# Side-chain swaps in a minibinder against a bacterial DUF1579 domain-containing protein

Target, a DUF1579 domain-containing protein: MTKNENTSSMHMSRPQPDPALSRLEKLVGTWELKGRTLNSKEDNISGWSTFEWLPGEFFLQIRGEITFKGVRSQSVEIISYDPTSQAFPSNVYSDMSGNVLPYEWDVQGNIVTHWTKGAKYTGTLSEDGNTLDGGWRPDEGAEVTDGAAYDATMTRVQDRK

Starting minibinder, 65 residues: EELTEEQLALFYRVLRRARELFPEGIPQMEIFQLINVVQATPGLDEEAAVREFIRRYRARRRAAQ

This is the structural model for those sequences.
């Protein structure tokens, strides 16, 4: 037993997050969202989100707002890592529902996906990490023209100092 | 196009009924789809909007199996 724990680091006595969670680090920060449903010639979707590690860094929180065709929805999402499945499950808590809504995430290189039953997001981060271009689609077999599928660009909000 | 005030009121009435029908929860994309159903519903007909939402949602759930 040594005194090094008191002077240099707490890592020997604290649980540490799984290294896989570092794949989410490129998402940390605040983003502005603009987009449109596939049947629209004009942007009809806007919003913002903040991705932030919770204390201990076992969980990534997303707090955000999306306005979809004039209807505003605010939510919090909490992403974790499950080493048994090697997946990133998450739960969404929305101001439109009293139910906990389960999602899952995957991040491989610059490809970001997340999904729930019936729909999947796929997006690509730019090389500089400041733009995420993607969209939501219904699962195979459903018609895209049924109207909620959309594309969106998220742009990292920069400090203007 | 955005919902009128009357369409927005209809949206929340239909959403309440949809939540009763699907107590396990409705994904956000399906809540967005409900906006489109309300916009496409002539006469602010709540029963027609509920029926159309159920039809579309159940079809998508079958496709996702």

The site on the target is a largely hydrophobic stretch of strands, including I66, F68, V71, A119, W136 and Y150, bordered by loops that carry K69, G70, M96 and D139 through A149. In the starting binder, helix 1 lays F11 against target V71, and Y12 and L15 against target M96. Helix 2 covers the strands with M29, F32 and I35, while its N36 and Q39 hydrogen-bond to target K69. Helix 3 meets the target's acidic loop at D139 and D146.

All structures and binding outcomes here are computed, and none has been tested by experiment. Each candidate is compared with its parent, the best design up to that point.

## R19→N

The predicted consequence of R19→N for complex formation is a large gain. In binder helix 1, the arginine only grazes target M96, S97 and G98, whereas the shorter asparagine hydrogen-bonds to the M96 backbone. A compact amide probably suits the distance to this loop. Elsewhere, the binder's Q28 gains a backbone hydrogen bond to target Y103 and its M29 reaches target R137 and P138, while its P23 loses a backbone bond to target N99. This candidate becomes the parent.

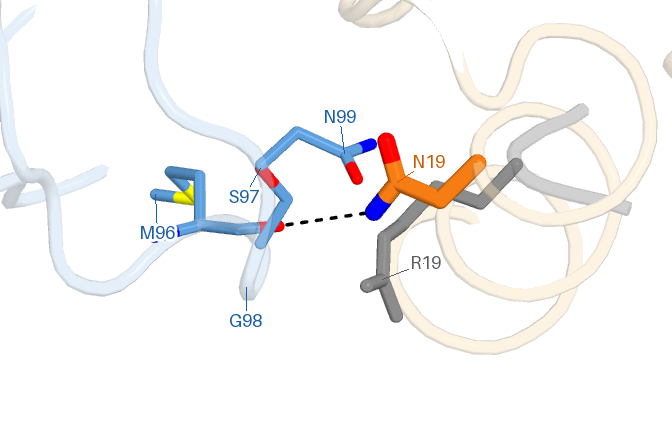
R19→N beside target M96, S97, G98 and N99, with the old side chain gray, the new one orange and target residues blue. Here and below, any dashes link polar atoms that lie close in one sampled model; only those that persist from model to model count as bonds in the text.

## N19→S

The binder bearing N19→S is predicted to underperform the parent. Serine gives up the hydrogen bond to the target M96 backbone and merely brushes S97 and N99. Its hydroxyl may sit too close to the helix to span the gap, so N19 stays.

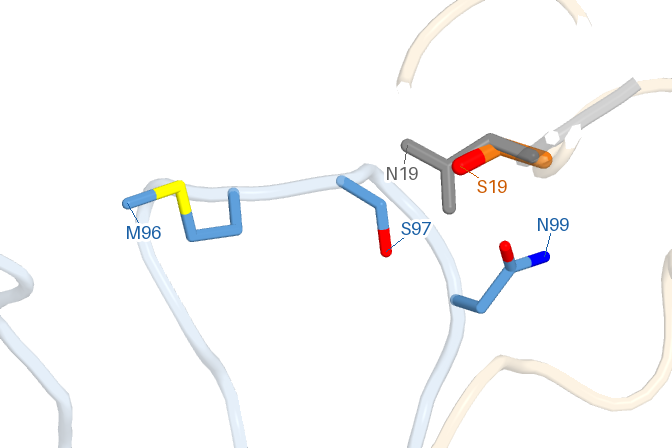
N19→S with target M96, S97 and N99.

## E2→T

In the model, the E2→T variant looks like neither a better nor a worse binder than the parent. Glutamate in the binder's N-terminal loop rests against target G70, while threonine only skims K69 and G70. The glutamate's packing seems to contribute little, and the swap is not kept.

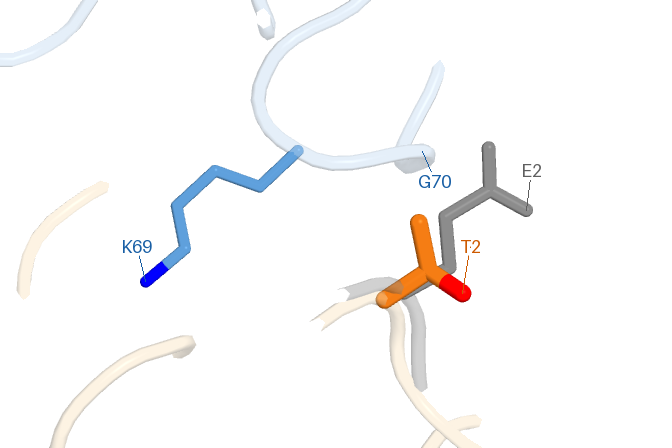
E2→T with target K69 and G70.

## Q33→D

For Q33→D, the computed call is improved binding relative to the parent. The shorter side chain in binder helix 2 shifts its packing from target A148 to G147. Helix 3 also engages the acidic loop: binder A59 and R60 meet target E143 and V144 respectively, and binder R62 forms a salt bridge with E143. These additions may outweigh the lost contact between binder F32 and target Y150. D33 is carried forward.

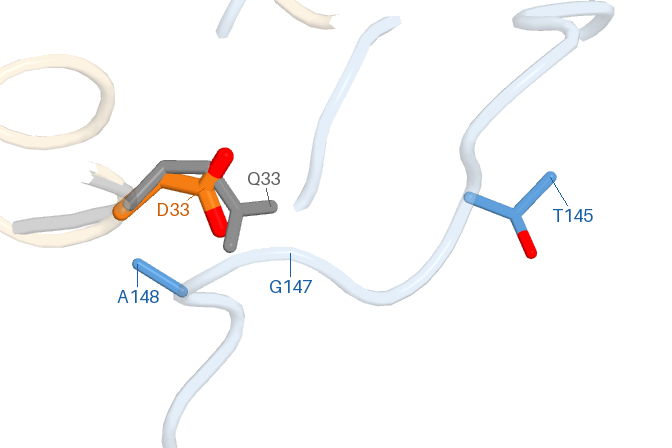
Q33→D with target T145, G147 and A148.

## M29→W

The likely effect of M29→W is weaker predicted binding. This helix 2 methionine nestles among target A119, W136, R137, P138 and A148. Tryptophan keeps those neighbors and adds A149, while binder A59 leaves target E143. The contacts alone do not explain the loss, though a rigid indole may fit less comfortably than a flexible thioether. M29 stays.

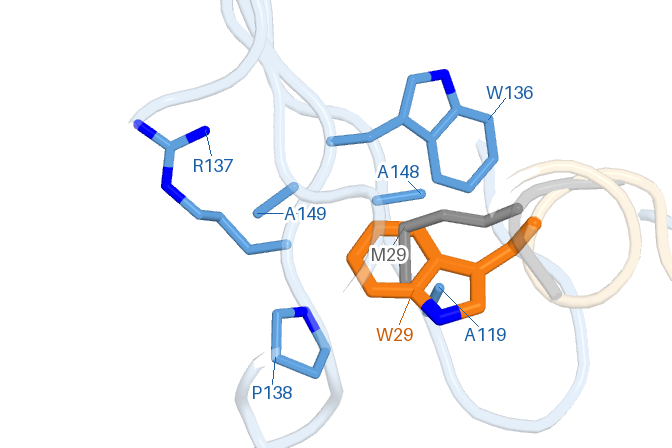
M29→W among target A119, W136, R137, P138, A148 and A149.

## E1→G

The modeled verdict on E1→G is unchanged binding. The binder's first residue makes only glancing contact with target K69, with or without a side chain, so its charge appears dispensable. The parent stands.

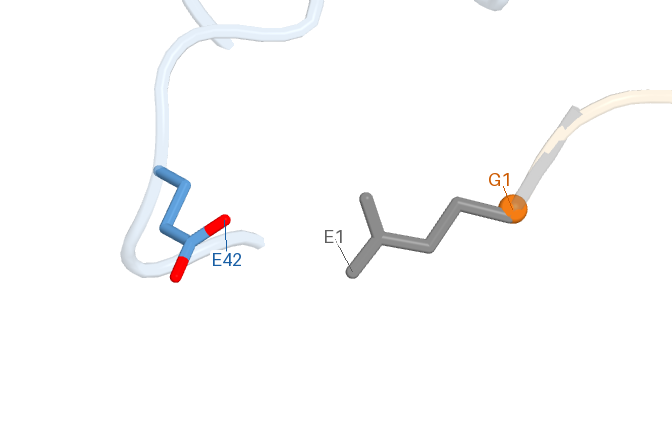
E1→G with target E42.

## A59→E

A59→E makes no predicted difference to complex formation. Alanine in binder helix 3 sits against target E143, which the like-charged glutamate scarcely reaches. Binder R62 loses its salt bridge to that residue as binder A64 picks up target D139. These changes may offset each other, and A59 remains.

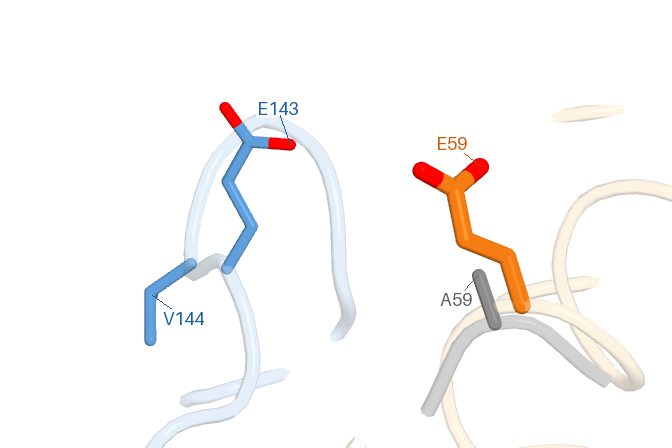
A59→E with target E143 and V144.

## R61→D

The binder bearing R61→D is computed to perform like the parent. Arginine in helix 3 places a positive charge near target K117, and aspartate turns that pairing into a salt bridge. The better charge match brings no evident benefit, perhaps because water screens charges at the edge of the site. R61 is retained.

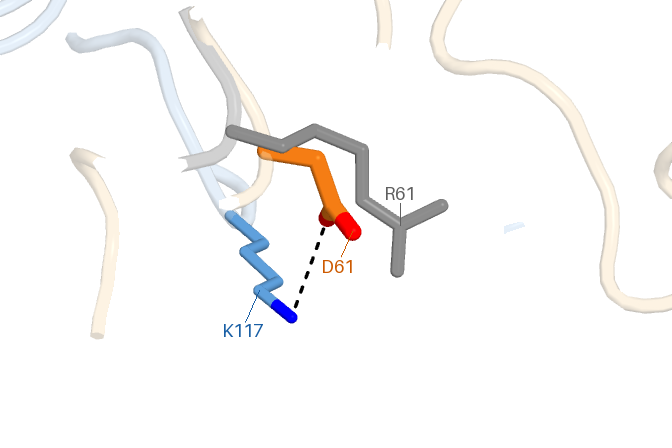
R61→D with target K117.

## A9→E

The A9→E variant looks level with the parent in predicted binding. Neither alanine nor glutamate at this helix 1 position makes lasting contact with the target, which probably accounts for the indifference. The swap is set aside.

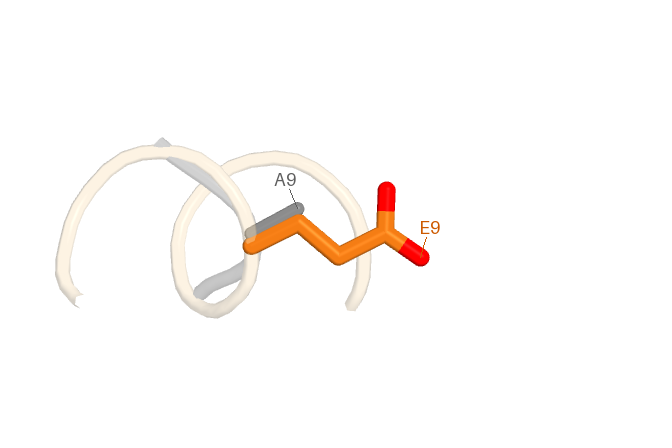
A9→E, with no target residue close enough to be drawn.

## E2→Y

For E2→Y, the computed call is unchanged binding. Tyrosine extends the binder loop's packing from target G70 to K69 as well. Covering more of this target loop is apparently not enough to help, and the parent stands.

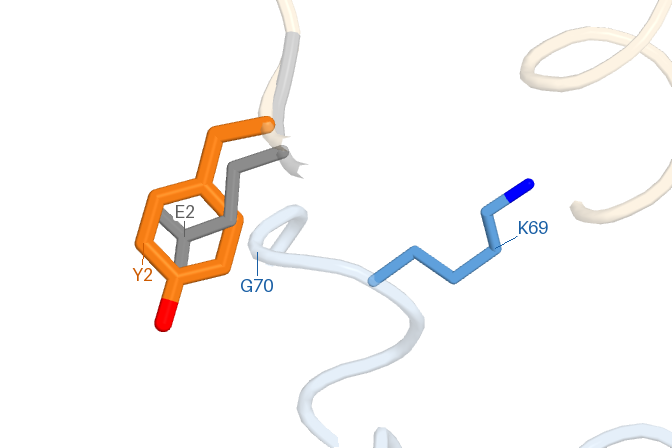
E2→Y with target K69 and G70.

## E2→G

With E2→G, binding is expected to get neither stronger nor weaker. Glycine gives up the packing against target G70, keeping only faint contact there and at K69. Binder L3 settles onto target V71, while binder R62 loses its salt bridge to target E143. The trade seems even and is not carried forward.

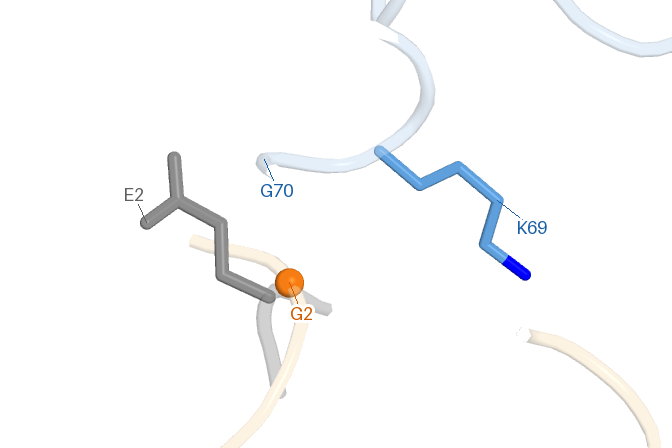
E2→G with target K69 and G70.

## E2→D

The modeled verdict on E2→D is improved binding. Where glutamate simply leans on target G70, the shorter aspartate packs against K69 and G70 and hydrogen-bonds to the G70 backbone. Binder L3 now bonds backbone to backbone with target K69 and rests on V71. Farther off, binder Q28 gains target I66 but loses its bond to Y103, and binder I31 and D33 leave target M96 and G147 respectively.

The new hydrogen bonds are the likeliest source of the gain, since tyrosine supplies similar packing and glycine allows the L3 contact with target V71, both without benefit. D2 joins the parent.

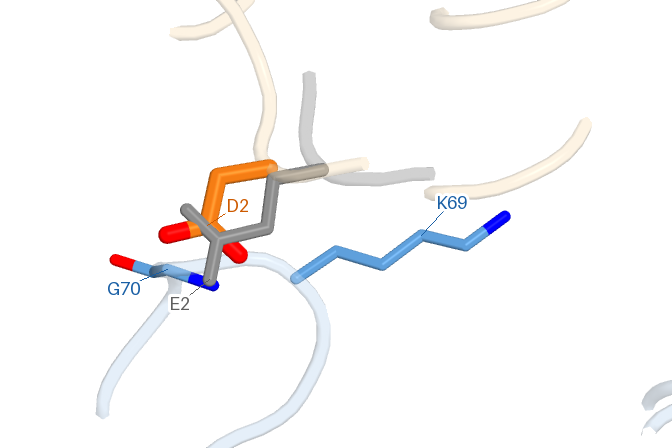
E2→D with target K69 and G70.

## Q39→R

The binder bearing Q39→R is predicted to underperform the parent. Glutamine in helix 2 both packs against and hydrogen-bonds to target K69, whereas arginine confronts that lysine with another positive charge. Binder D2 also loses its hold on target K69 and G70, which suggests that repulsion unsettles the neighboring loop contacts. The Q28, I31 and D33 contacts that the binder shed in the previous candidate return but apparently do not compensate. Q39 stays.

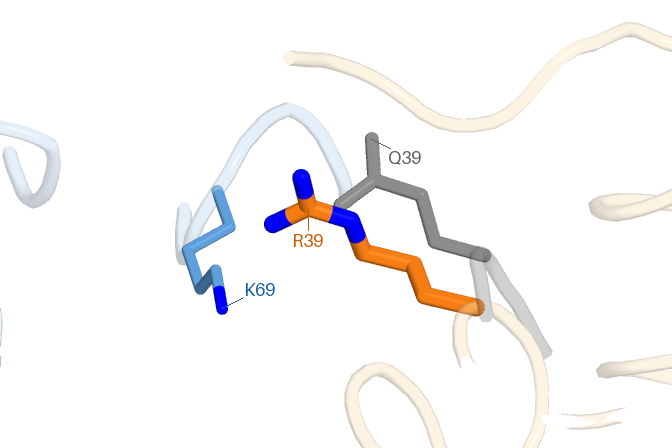
Q39→R with target K69.

## R61→K

In the model, the R61→K variant looks no better and no worse than the parent. Binder R61 lies against target K117 despite their like charges, while lysine makes no persistent target contact. Binder F32 gains target A148. Losing both packing and repulsion may balance out, or, as the aspartate result also suggests, this position may matter little. R61 remains.

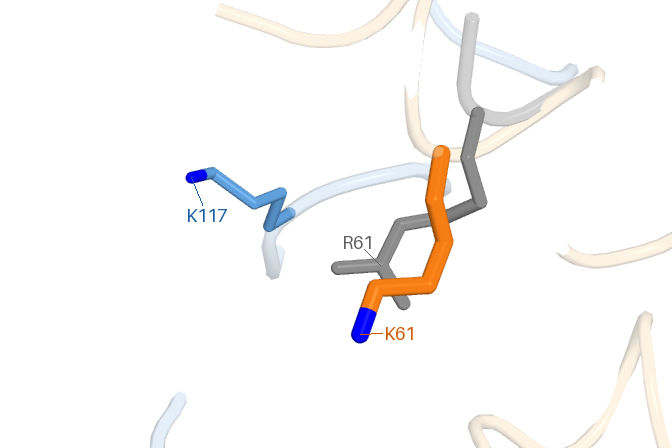
R61→K with target K117.

## R56→Y

For R56→Y, the computed call is no change from the parent. Arginine in binder helix 3 has no stable partner on the target, while tyrosine lies along E143, V144 and T145. Helix 2 contacts shift too: binder I31 regains target M96, binder F32 exchanges target I66 for A148, and binder D33 exchanges target A148 for a bond to the T145 backbone. Binder Q28 loses its hydrogen bond to target S73. Gains on the loops may be canceled by losses on the strands, and the swap is not kept.

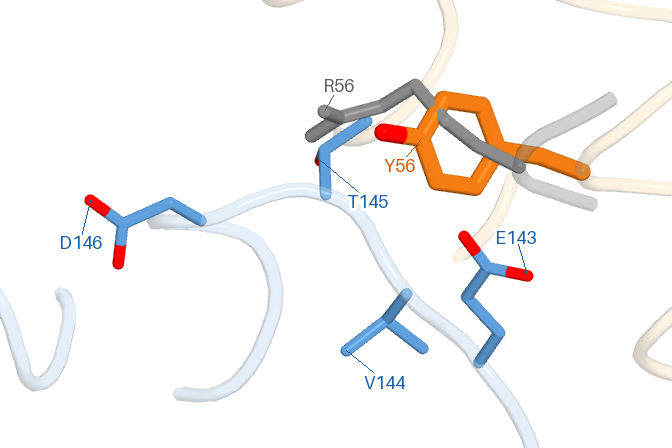
R56→Y with target E143, V144, T145 and D146.

## N36→L

The expected effect of N36→L is neither stronger nor weaker binding. Asparagine in binder helix 2 touches target F68 and hydrogen-bonds to K69 and the G147 backbone. Leucine cannot form those bonds but packs against target F68, K69 and A148. Binder R60 also gains target P138 and V144, and binder R62 pairs with target E143. These contacts plausibly substitute for the polar ones. The parent keeps N36.

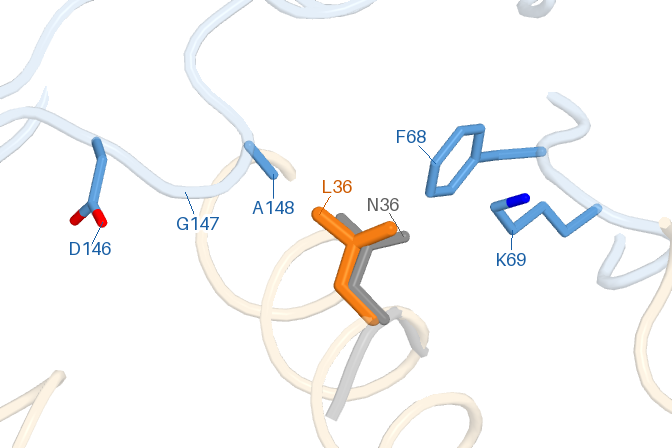
N36→L with target F68, K69, D146, G147 and A148.

## M29→W in the parent carrying D2

The modeled verdict on M29→W in this parent is reduced binding. Tryptophan retains target A119, P138, A148 and A149 but loses the methionine's contacts with W136, R137 and Y150. Binder N36 also loses its bond to target G147, and binder N19 and D33 lose packing, although binder F32, A59 and R60 gain some. A loss in both parents supports the inference that the ring is too bulky or stiff for this pocket. M29 stays.

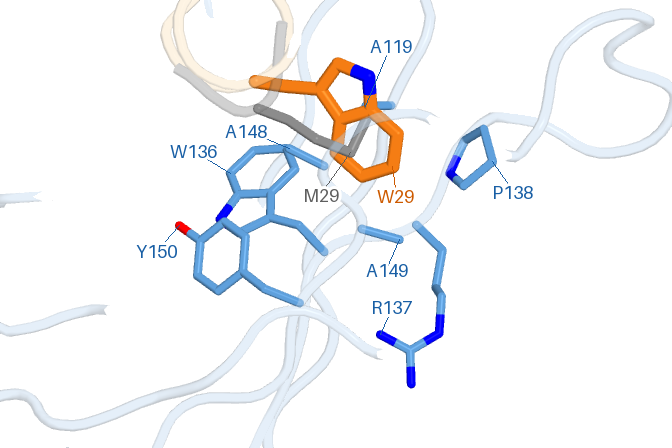
M29→W among target A119, W136, R137, P138, A148, A149 and Y150.

## R19→N + Q33→D + E2→D

The best design in the series carries R19→N + Q33→D + E2→D. It is predicted to bind far better than the starting design, and its interface is modeled with confidence.

Final sequence: EDLTEEQLALFYRVLRRANELFPEGIPQMEIFDLINVVQATPGLDEEAAVREFIRRYRARRRAAQ

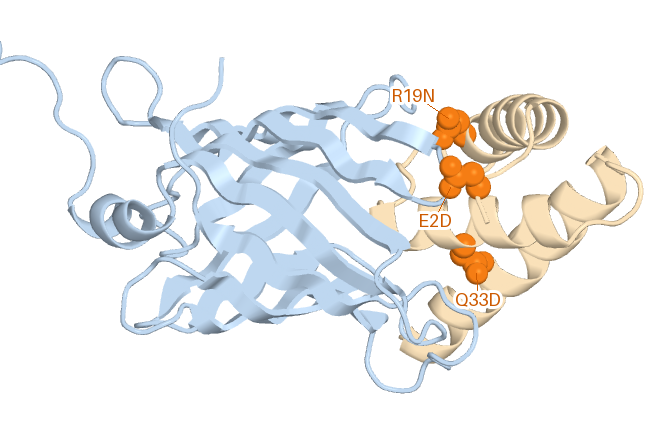
The whole final complex, with the target pale blue, the binder pale orange and the side chains from R19→N + Q33→D + E2→D as orange spheres.

## What this target wants from a binder

The predictions favor a hydrophobic center on binder helix 2, with flexible methionine at 29 in the pocket by target W136. Binder F32 and I35 cover the strands around target F68, and binder F11 and L15 meet target M96, though these positions are not varied here.

Around that center, the models prefer polar side chains of the right length: asparagine at binder position 19 for the target M96 backbone, aspartate at 2 for the target G70 backbone, and aspartate at 33 beside target A148. Neutral glutamine at binder position 39 suits target K69, while position 36 accepts asparagine or leucine.

They disfavor tryptophan at binder position 29, arginine at 39, and arginine or serine at 19. The swaps tried at 1, 9, 56, 59 and 61 leave predicted binding about the same, even when they add packing or a salt bridge.